The target was kinesin light chain from Rotaria sp. Silwood2, possibly a single domain of it.

Target sequence: MGADKLVETLNVFQQAVDMLERFPNHDDLGYYISYMGTVKDKMGHYDEALHLYQRAKEAKRAAGISDDHPDMAKSTRDIAYVYMKQARWDEAFNALQEVKNIQERILLPTHPDFARTLFTIGVVVRSQGHYDQAIEYMDRT

Starting nanobody, numbered sequentially along the chain: QVQLQESGGGLVQAGGSLRLSCAASGSDVSYYEPGWYRQAPGKQREFVAISEGEDISYAGSVKGRFTISRDNAKNTVYLQMNSLEPEDTAVYYCNVRELFRSYWGQGTQVTVSA

Predicted complex (target, then binder):
């Protein structure tokens, strides 16, 4: 998507967010904010993306989505991916541990998202120089 | 625009079972991520079960006791609830999500007596 189309997309979604923020418990508000975070991530605007993803988590909580909800885990995972793009390995690791803990409580053991999370932790740990730990995480997938 | 209607709620003794149904109309349920939520009096609405295709999530309090399923031919989503406890007493809502939009049923009451 070209830069002009990304800006147009942001404008449309900002209008939706402005309307929905009058109803801060609205079920859909956090999902619109999350997508704006994704667009900022695609633009390479990582700090703005992180801010939007945090706002999206807050909006989801206000709508009654608990920290154990799979969509909350996905929001935290999106934050971790931005940290990885910034080479902020410690922050990425901490966010992914939060995702892993949620998924252990709510996912069936064979759920593919759990394996994906373990592999991603392995990538982060390898980037931190902990090669034996990285192998252990990746072998569990 | 999809419309949802729940049925199958009622009064049941602890240890019993119920199956909730959610009939979808106006669109195919296969285009959405269906889920079940519940709200007890004075509490926040909470997640019960979500199906993302074949990838299923359950709240920890119901995992192993409840099963979400669907029958695309009947355009219907189900929640099989086994080993019911008084703490499961709530209004149960069917939900489907398409990307940014969610659609809710009106709810069905489940009451579990000791």
């Amino acid at each position: 998507m070209g830069a002009d189309k990304l800006v147009e997309t942001l404008n449309v979604f900002q209008q939706a967010v402005d309307m929905l923020e009058r109803f801060p418990n609205h079920d859909d508000l956090g999902y619109y904010i999350s997508y704006m975070g994704t667009v900022k991530d695609k633009m390479g605007h990582y700090d703005e993306a992180l801010h939007l993803y945090q706002r999206a988590k807050e909006a989801k909580r206000a709508a009654g989505i608990s920290d154990d909800h799979p969509d909350m885990a996905k929001s935290t995972r999106d934050i971790a991916y931005v940290y990885m793009k910034q080479a902020r390995w410690d922050e990425a690791f901490n966010a992914l541990q939060e995702v892993k803990n949620i998924q252990e409580r709510i996912l069936l053991p064979t759920h593919p998202d759990f394996a994906r999370t373990l592999f991603t932790i392995g990538v982060v740990v390898r980037s931190q120089g902990h090669y034996d730990q990285a192998i252990e995480y990746m072998d569990r997938t | 625009q999809v419309q949802l209607q729940e049925s199958g709620g009622g009064l049941v003794q602890a240890g019993g079972s119920l199956r909730l149904s959610c009939a979808a109309s106006g669109s195919d349920v296969s285009y959405y991520e269906p889920g079940w939520y519940r709200q007890a009096p004075g509490k926040q609405r909470e997640f019960v079960a979500i199906s993302e295709g074949e990838d299923i999530s359950y709240a920890g309090s119901v995992k192993g006791r409840f099963t979400i399923s669907r029958d695309n031919a009947k355009n219907t989503v189900y929640l099989q609830m086994n080993s019911l406890e008084p703490e499961d007493t709530a209004v149960y809502y069917c939900n489907v999500r398409e990307l940014f939009r969610s659609y809710w049923g009106q709810g069905t009451q489940v009451t579990v007596s000791a």

Every structure and every effect on binding described here was computed, and none was measured.

## Design 1: all three CDRs

The first design combined E33Q, Y58F, E98S and L99G. The binder's Tyr58 formed a backbone hydrogen bond with target Ile106 and rested against Leu108. Binder Leu99 grazed target Tyr31, while Glu33 and Glu98 made no steady contact.

According to the model, the replacements probably enhanced recognition, and this design became the current lead. Phe58 kept both contacts, suggesting that the hydroxyl was dispensable. The other positions gained none, so the contacts did not explain the improvement.

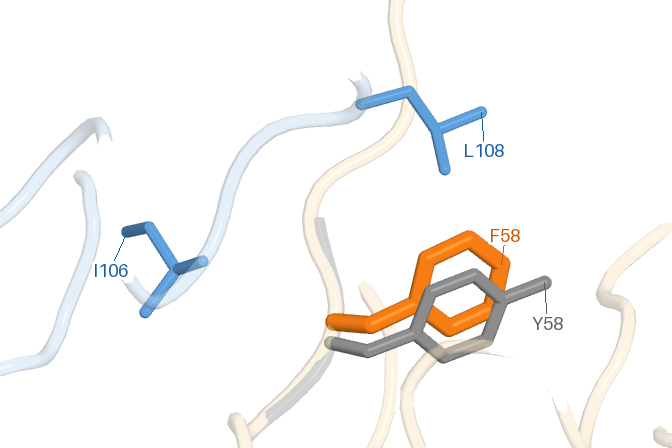
Y58F beside target Ile106 and Leu108, with the old side chain gray, the new one orange and target residues blue. Dashes in these pictures mark polar contacts in a single prediction; the text counts only contacts that most of the models share.

## Design 2: mainly CDR2

I50F, I56T, F58I and R101N came next. Besides Phe58, they altered Ile50, which lay against target His69 and Pro70; Ile56, which brushed target Leu107, Leu108 and His111; and Arg101, which hydrogen-bonded to target Tyr32.

The predicted interaction lost much of its strength against the current lead. Phe50 no longer touched target His69, and Ile58 kept its backbone bond but lost target Leu108. Poorer nonpolar fit at either site may have contributed.

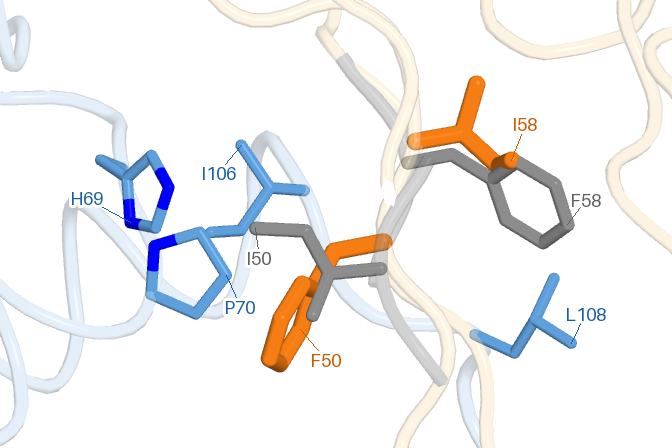
F58I and I50F with target His69, Pro70, Ile106 and Leu108.

## Design 3: two added charges

This design carried I50V, S57D, G99K and F100V. Binder Ile50 and Ser57 both touched target Pro70, Gly99 skimmed target Tyr31, and Phe100 sat among the target's Phe13, Tyr31, Tyr32 and Tyr35.

Predicted binding was sharply down. The variant could not be placed reliably on the target, so its contacts offered no explanation.

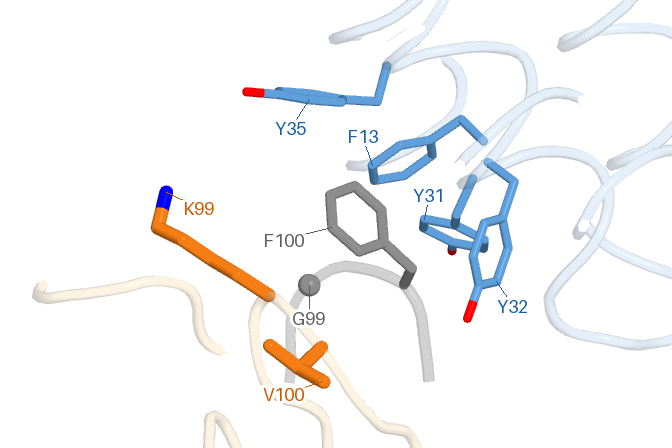
F100V and G99K overlaid on the earlier pose, near target Phe13, Tyr31, Tyr32 and Tyr35.

## Design 4: hydrophobic replacements

D55L, F58L, R97W and F100M replaced two contacting phenylalanines and two charged residues. Binder Asp55 lay against target His111 and Pro112. Binder Arg97 formed a salt bridge with target Asp28, bonded to the Asp27 backbone and leaned on Tyr31.

Swapping these in was predicted to leave a far weaker binder. No dependable complex emerged. Tryptophan cannot form a salt bridge, although the other replacements may also have mattered.

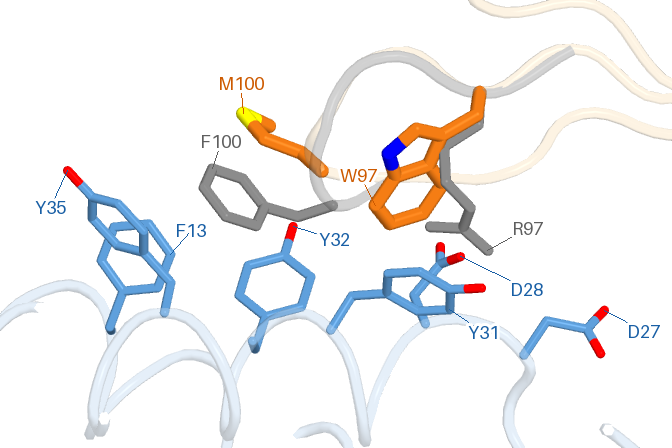
F100M and R97W overlaid on the earlier pose, near target Asp27, Asp28, Tyr31 and Tyr35.

## Design 5: polar contacts in CDR2 and CDR3

E52S, R97Q and S102I accompanied the reversion F58Y. Binder Glu52 formed a salt bridge with target Lys74, close to the like-charged Asp71 and Asp113. Binder Ser102 hydrogen-bonded through backbone and side chain to target Asp28, the partner of Arg97.

In the model, the set probably impaired recognition severely. The binding geometry was uncertain, but removing both side chains that engaged target Asp28 was a plausible cause.

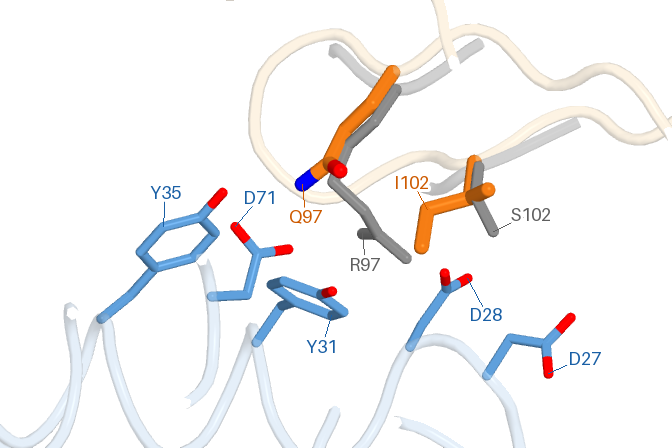
R97Q and S102I with target Asp27, Asp28, Tyr31, Tyr35 and Asp71.

## Design 6: a charge reversal

E52R, F58L, G99S and S102N altered binder residues that touched target Lys74, Leu108, Tyr31 and Asp28, respectively.

The computed interaction was much weaker than that of the current lead. Asn102 added contacts with target Asp27, but Arg52 found no steady partner and Leu58 lost target Leu108. Binder Arg97 also moved its salt bridge from target Asp28 to Asp71. These disruptions apparently outweighed the new contacts.

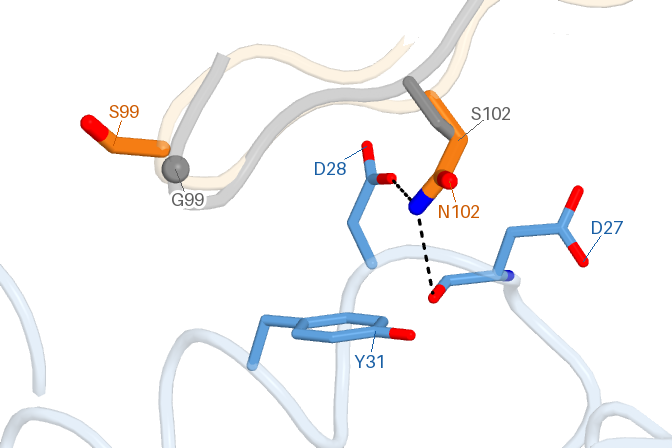
S102N and G99S with target Asp27, Asp28 and Tyr31.

## Design 7: two reversions

I56L and S57A were combined with the reversions F58Y and S98E. Binder Ile56 lightly touched the target loop around Leu108, Ser57 met target Pro70, Phe58 held target Ile106 and Leu108, and Ser98 had no steady partner.

Predicted binding was essentially flat, and the current lead was retained. Ala57 made only glancing contacts, while Tyr58 behaved like phenylalanine. Either aromatic ring therefore seemed acceptable at position 58.

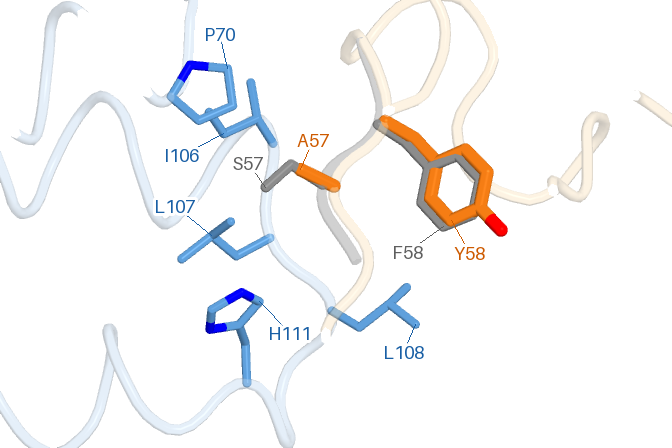
F58Y and S57A with target Pro70, Ile106, Leu107, Leu108 and His111.

## Design 8: proline at position 100

F100P alone replaced the binder ring that lay against target Phe13, Tyr31, Tyr32 and Tyr35.

The swap was predicted to give a stronger binder, and it was carried forward. Pro100 kept the target tyrosines but gave up Phe13, and binder Lys63 lost a bond to the backbone of target Glu104. The gain was thus not evident from the contacts. Proline stacks well on aromatic rings and restricts the backbone, so it may have held CDR3 in a suitable shape.

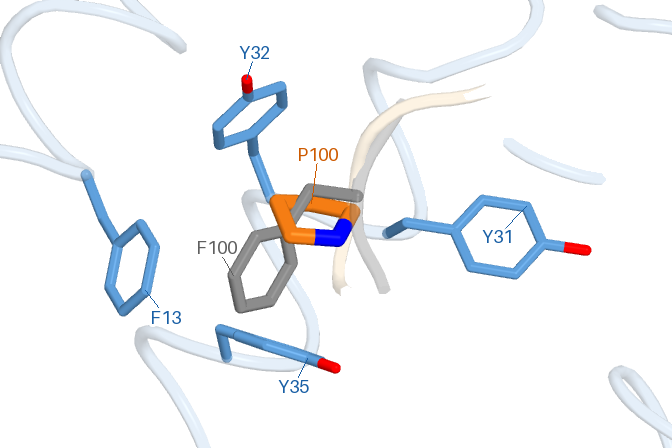
F100P with target Phe13, Tyr31, Tyr32 and Tyr35.

## Design 9: mainly CDR1

V29L, S30Y and P34M changed CDR1 residues without steady target contacts, while I56L changed one that brushed target Leu107, Leu108 and His111.

By the model's account, recognition probably improved, and all four replacements entered the current lead. The Leu56 backbone now hydrogen-bonded to target His111, binder Gln33 bonded to target Asp71, and binder Lys63 regained target Glu104, although some contacts elsewhere were lost. Because I56L had appeared in design 7 without a net gain, the CDR1 replacements may have helped by adjusting the loop around Gln33, but none was tested alone.

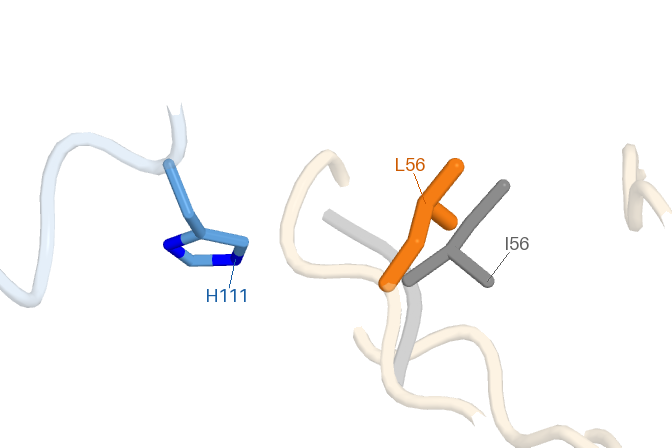
I56L beside target His111.

## Design 10: serine at position 97

R97S removed the binder arginine that paired with target Asp28 and lay against target Tyr31.

The modelled interaction fell far below the current lead in strength, and no reliable arrangement was found. This single replacement isolated the importance of Arg97. Serine presumably lacked both the charge to pair with the aspartate and the length to cover the ring.

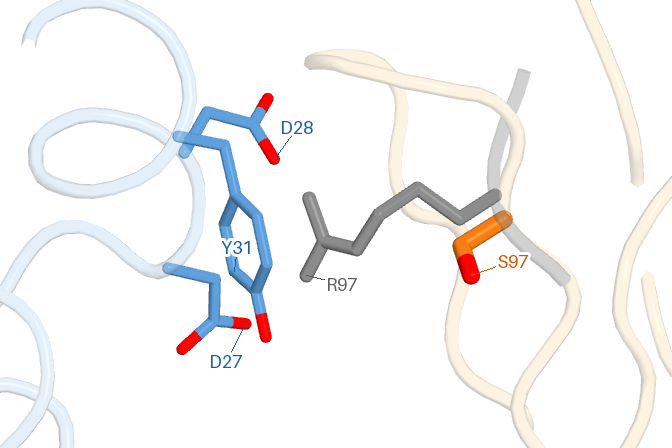
R97S with target Asp27, Asp28 and Tyr31.

## Design 11: a relocated arginine

Y32H, F58I, R97Y and G99R were introduced together. Binder Phe58 and Arg97 had held target Leu108 and Asp28, respectively. The binder's Tyr32 grazed target Tyr31, Tyr35 and Lys74, and its Gly99 grazed target Tyr35.

Computed binding was steeply down, with no trustworthy placement. In this combination, an arginine two positions along apparently could not stand in for Arg97.

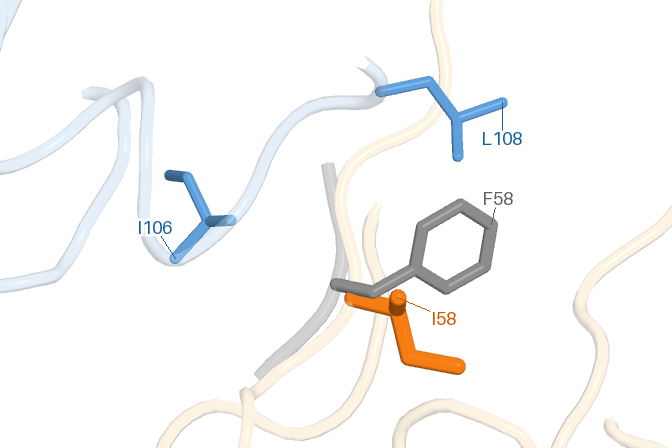
F58I with target Ile106 and Leu108.

## Design 12: asparagine at position 97

R97N put a neutral amide in place of the arginine contacting target Asp28 and Tyr31.

The replacement was expected to leave a much weaker binder, and the complex was poorly defined. Asparagine can donate hydrogen bonds, but that was probably insufficient without arginine's reach and charge.

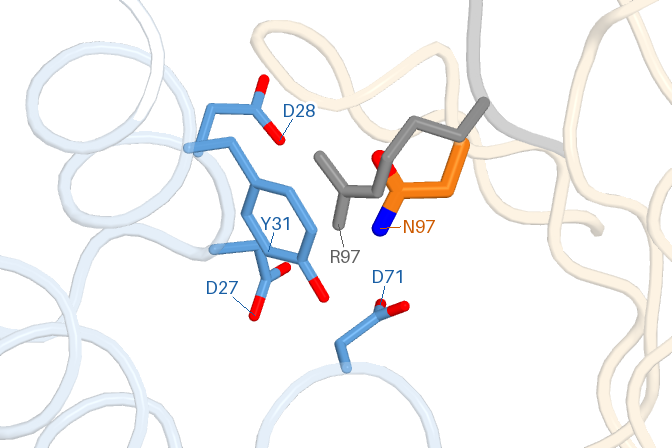
R97N overlaid on the earlier pose, near target Asp27, Asp28, Tyr31 and Asp71.

## Design 13: tyrosine at position 97

R97Y, now alone, set an aromatic ring where arginine had met target Asp28 and Tyr31.

The model indicated that recognition was probably greatly impaired, and it gave no convincing pose. Since a large neutral residue fared as badly as small ones, bulk seemed no substitute for a flexible, positively charged side chain.

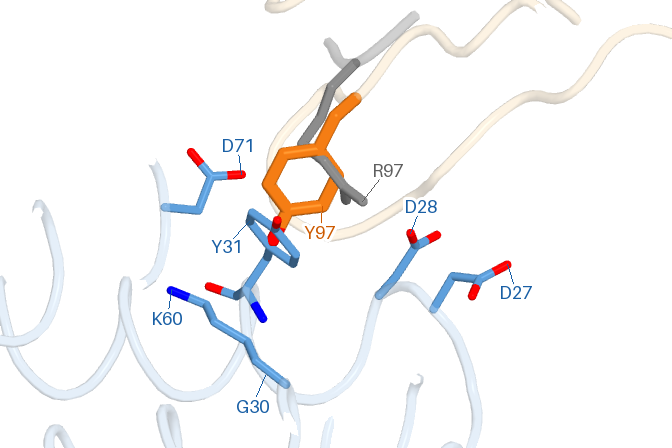
R97Y overlaid on the earlier pose, near target Asp27, Asp28, Tyr31, Lys60 and Asp71.

## Design 14: mainly CDR3

This design combined Y32F, P100E, R101H and S102N. Binder Pro100 rested on the target tyrosines and Ser102 bonded to target Asp28, whereas binder Tyr32 and Arg101 made only light contacts.

The predicted interaction lost considerable strength against the current lead. Glu100 reached target Phe13, His101 bonded to target Asp28, and Asn102 added target Asp27. However, binder Arg97 switched from target Asp28 to Asp71, as in design 6, which also carried S102N. That switch, or the cost of placing a carboxylate among aromatic rings, may explain the decline.

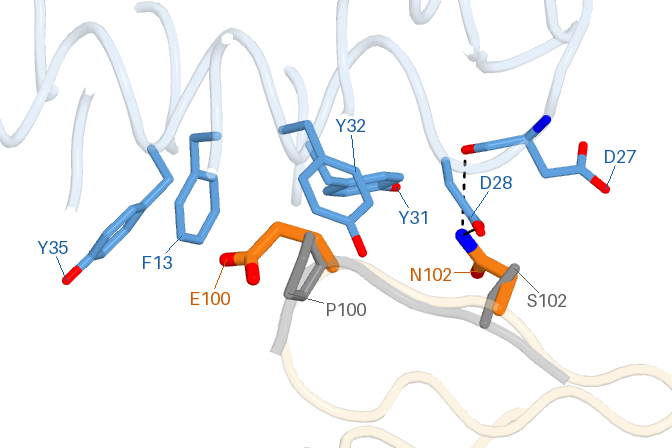
P100E and S102N with target Phe13, Asp27, Asp28, Tyr31, Tyr32 and Tyr35.

## Design 15: aliphatic residues and a lysine

I50L, D55A, R97V and R101K followed. Binder Ile50 had touched target His69 and Pro70, Asp55 target His111, and Arg97 target Asp28 and Tyr31, while Arg101 skimmed target Asp28 and Tyr32.

Modelled binding was far down. Ala55 removed a like charge near target Asp113, but Val97 made no steady contact and Leu50 lost target His69. The missing salt bridge was the likeliest cause, given the single replacements of Arg97.

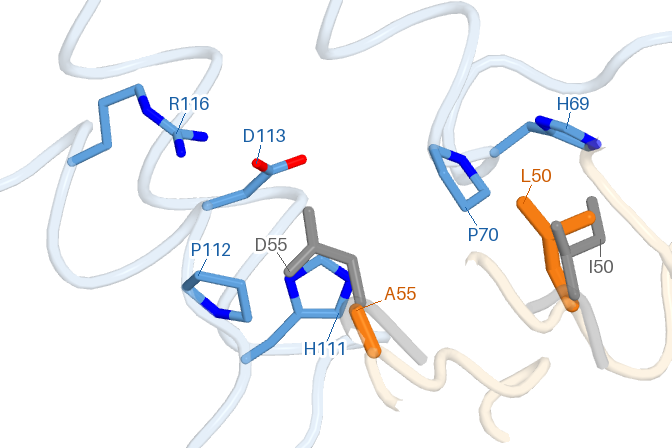
D55A and I50L with target His69, Pro70, His111, Pro112 and Asp113.

## Design 16: larger CDR2 side chains

I50W and L56F enlarged binder residues touching target His69, Pro70 and His111, while R97G and P100L altered those facing target Asp28 and the tyrosines.

These swaps were predicted to produce a far weaker binder. Without a credible pose, possible crowding in CDR2 could not be separated from the loss of Arg97.

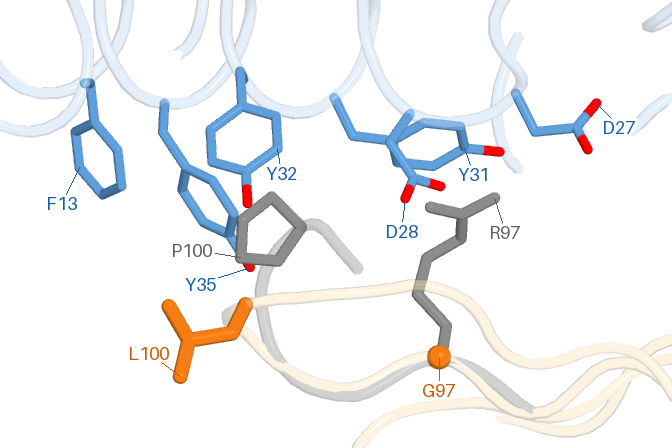
P100L and R97G overlaid on the earlier pose, near target Asp28, Tyr31, Tyr32 and Tyr35.

## Design 17: CDR2 and position 101

I50V, E52R, F58L and R101H changed the binder's contacts with target His69 and Pro70, Lys74, Leu108 and, marginally, Asp28, respectively.

According to the model, recognition probably suffered heavily. His101 bonded to target Asp28, but Val50 scarcely reached its partners, Arg52 made no salt bridge, and Leu58 lost target Leu108. Keeping Arg97 thus seemed insufficient when CDR2 fitted poorly.

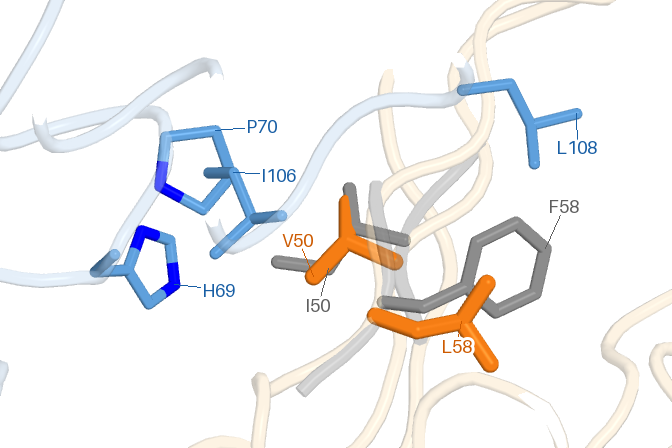
F58L and I50V with target His69, Pro70, Ile106 and Leu108.

## The resulting binder

Design 9 was the best overall, with far better predicted binding than the start and a confidently modelled interface. It carried V29L, S30Y, E33Q, P34M, I56L, Y58F, E98S, L99G and F100P.

Final sequence: QVQLQESGGGLVQAGGSLRLSCAASGSDLYYYQMGWYRQAPGKQREFVAISEGEDLSFAGSVKGRFTISRDNAKNTVYLQMNSLEPEDTAVYYCNVRSGPRSYWGQGTQVTVSA

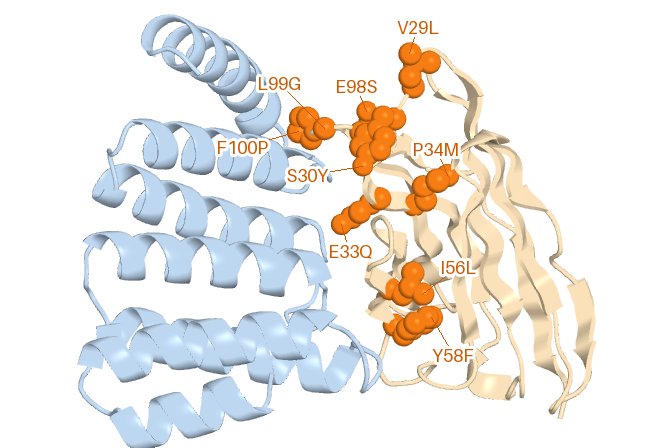
The final complex, with the target pale blue, the binder pale orange and side chains that differ from the start as orange spheres.

The predictions most clearly favored arginine at binder position 97, paired with target Asp28 and lying against Tyr31. Binder Ser102, Arg45 and Trp104 completed the polar contacts with the target's acidic Asp27 and Asp28, although the latter two binder residues were never varied. Against the target tyrosines, compact proline at position 100 was preferred to phenylalanine.

Evidence elsewhere came from combined replacements and was less certain. It favored Ile50 against target His69 and Pro70, acidic Glu52 opposite target Lys74, and an aromatic ring at position 58 against target Leu108. Hydrogen bonds from binder Gln33, Lys63 and the Leu56 backbone supported these contacts.

The predictions argued against replacing Arg97 and, more tentatively, against reversing the charge at position 52, reshaping position 50, or placing an aliphatic residue at 58, a carboxylate at 100 or asparagine at 102.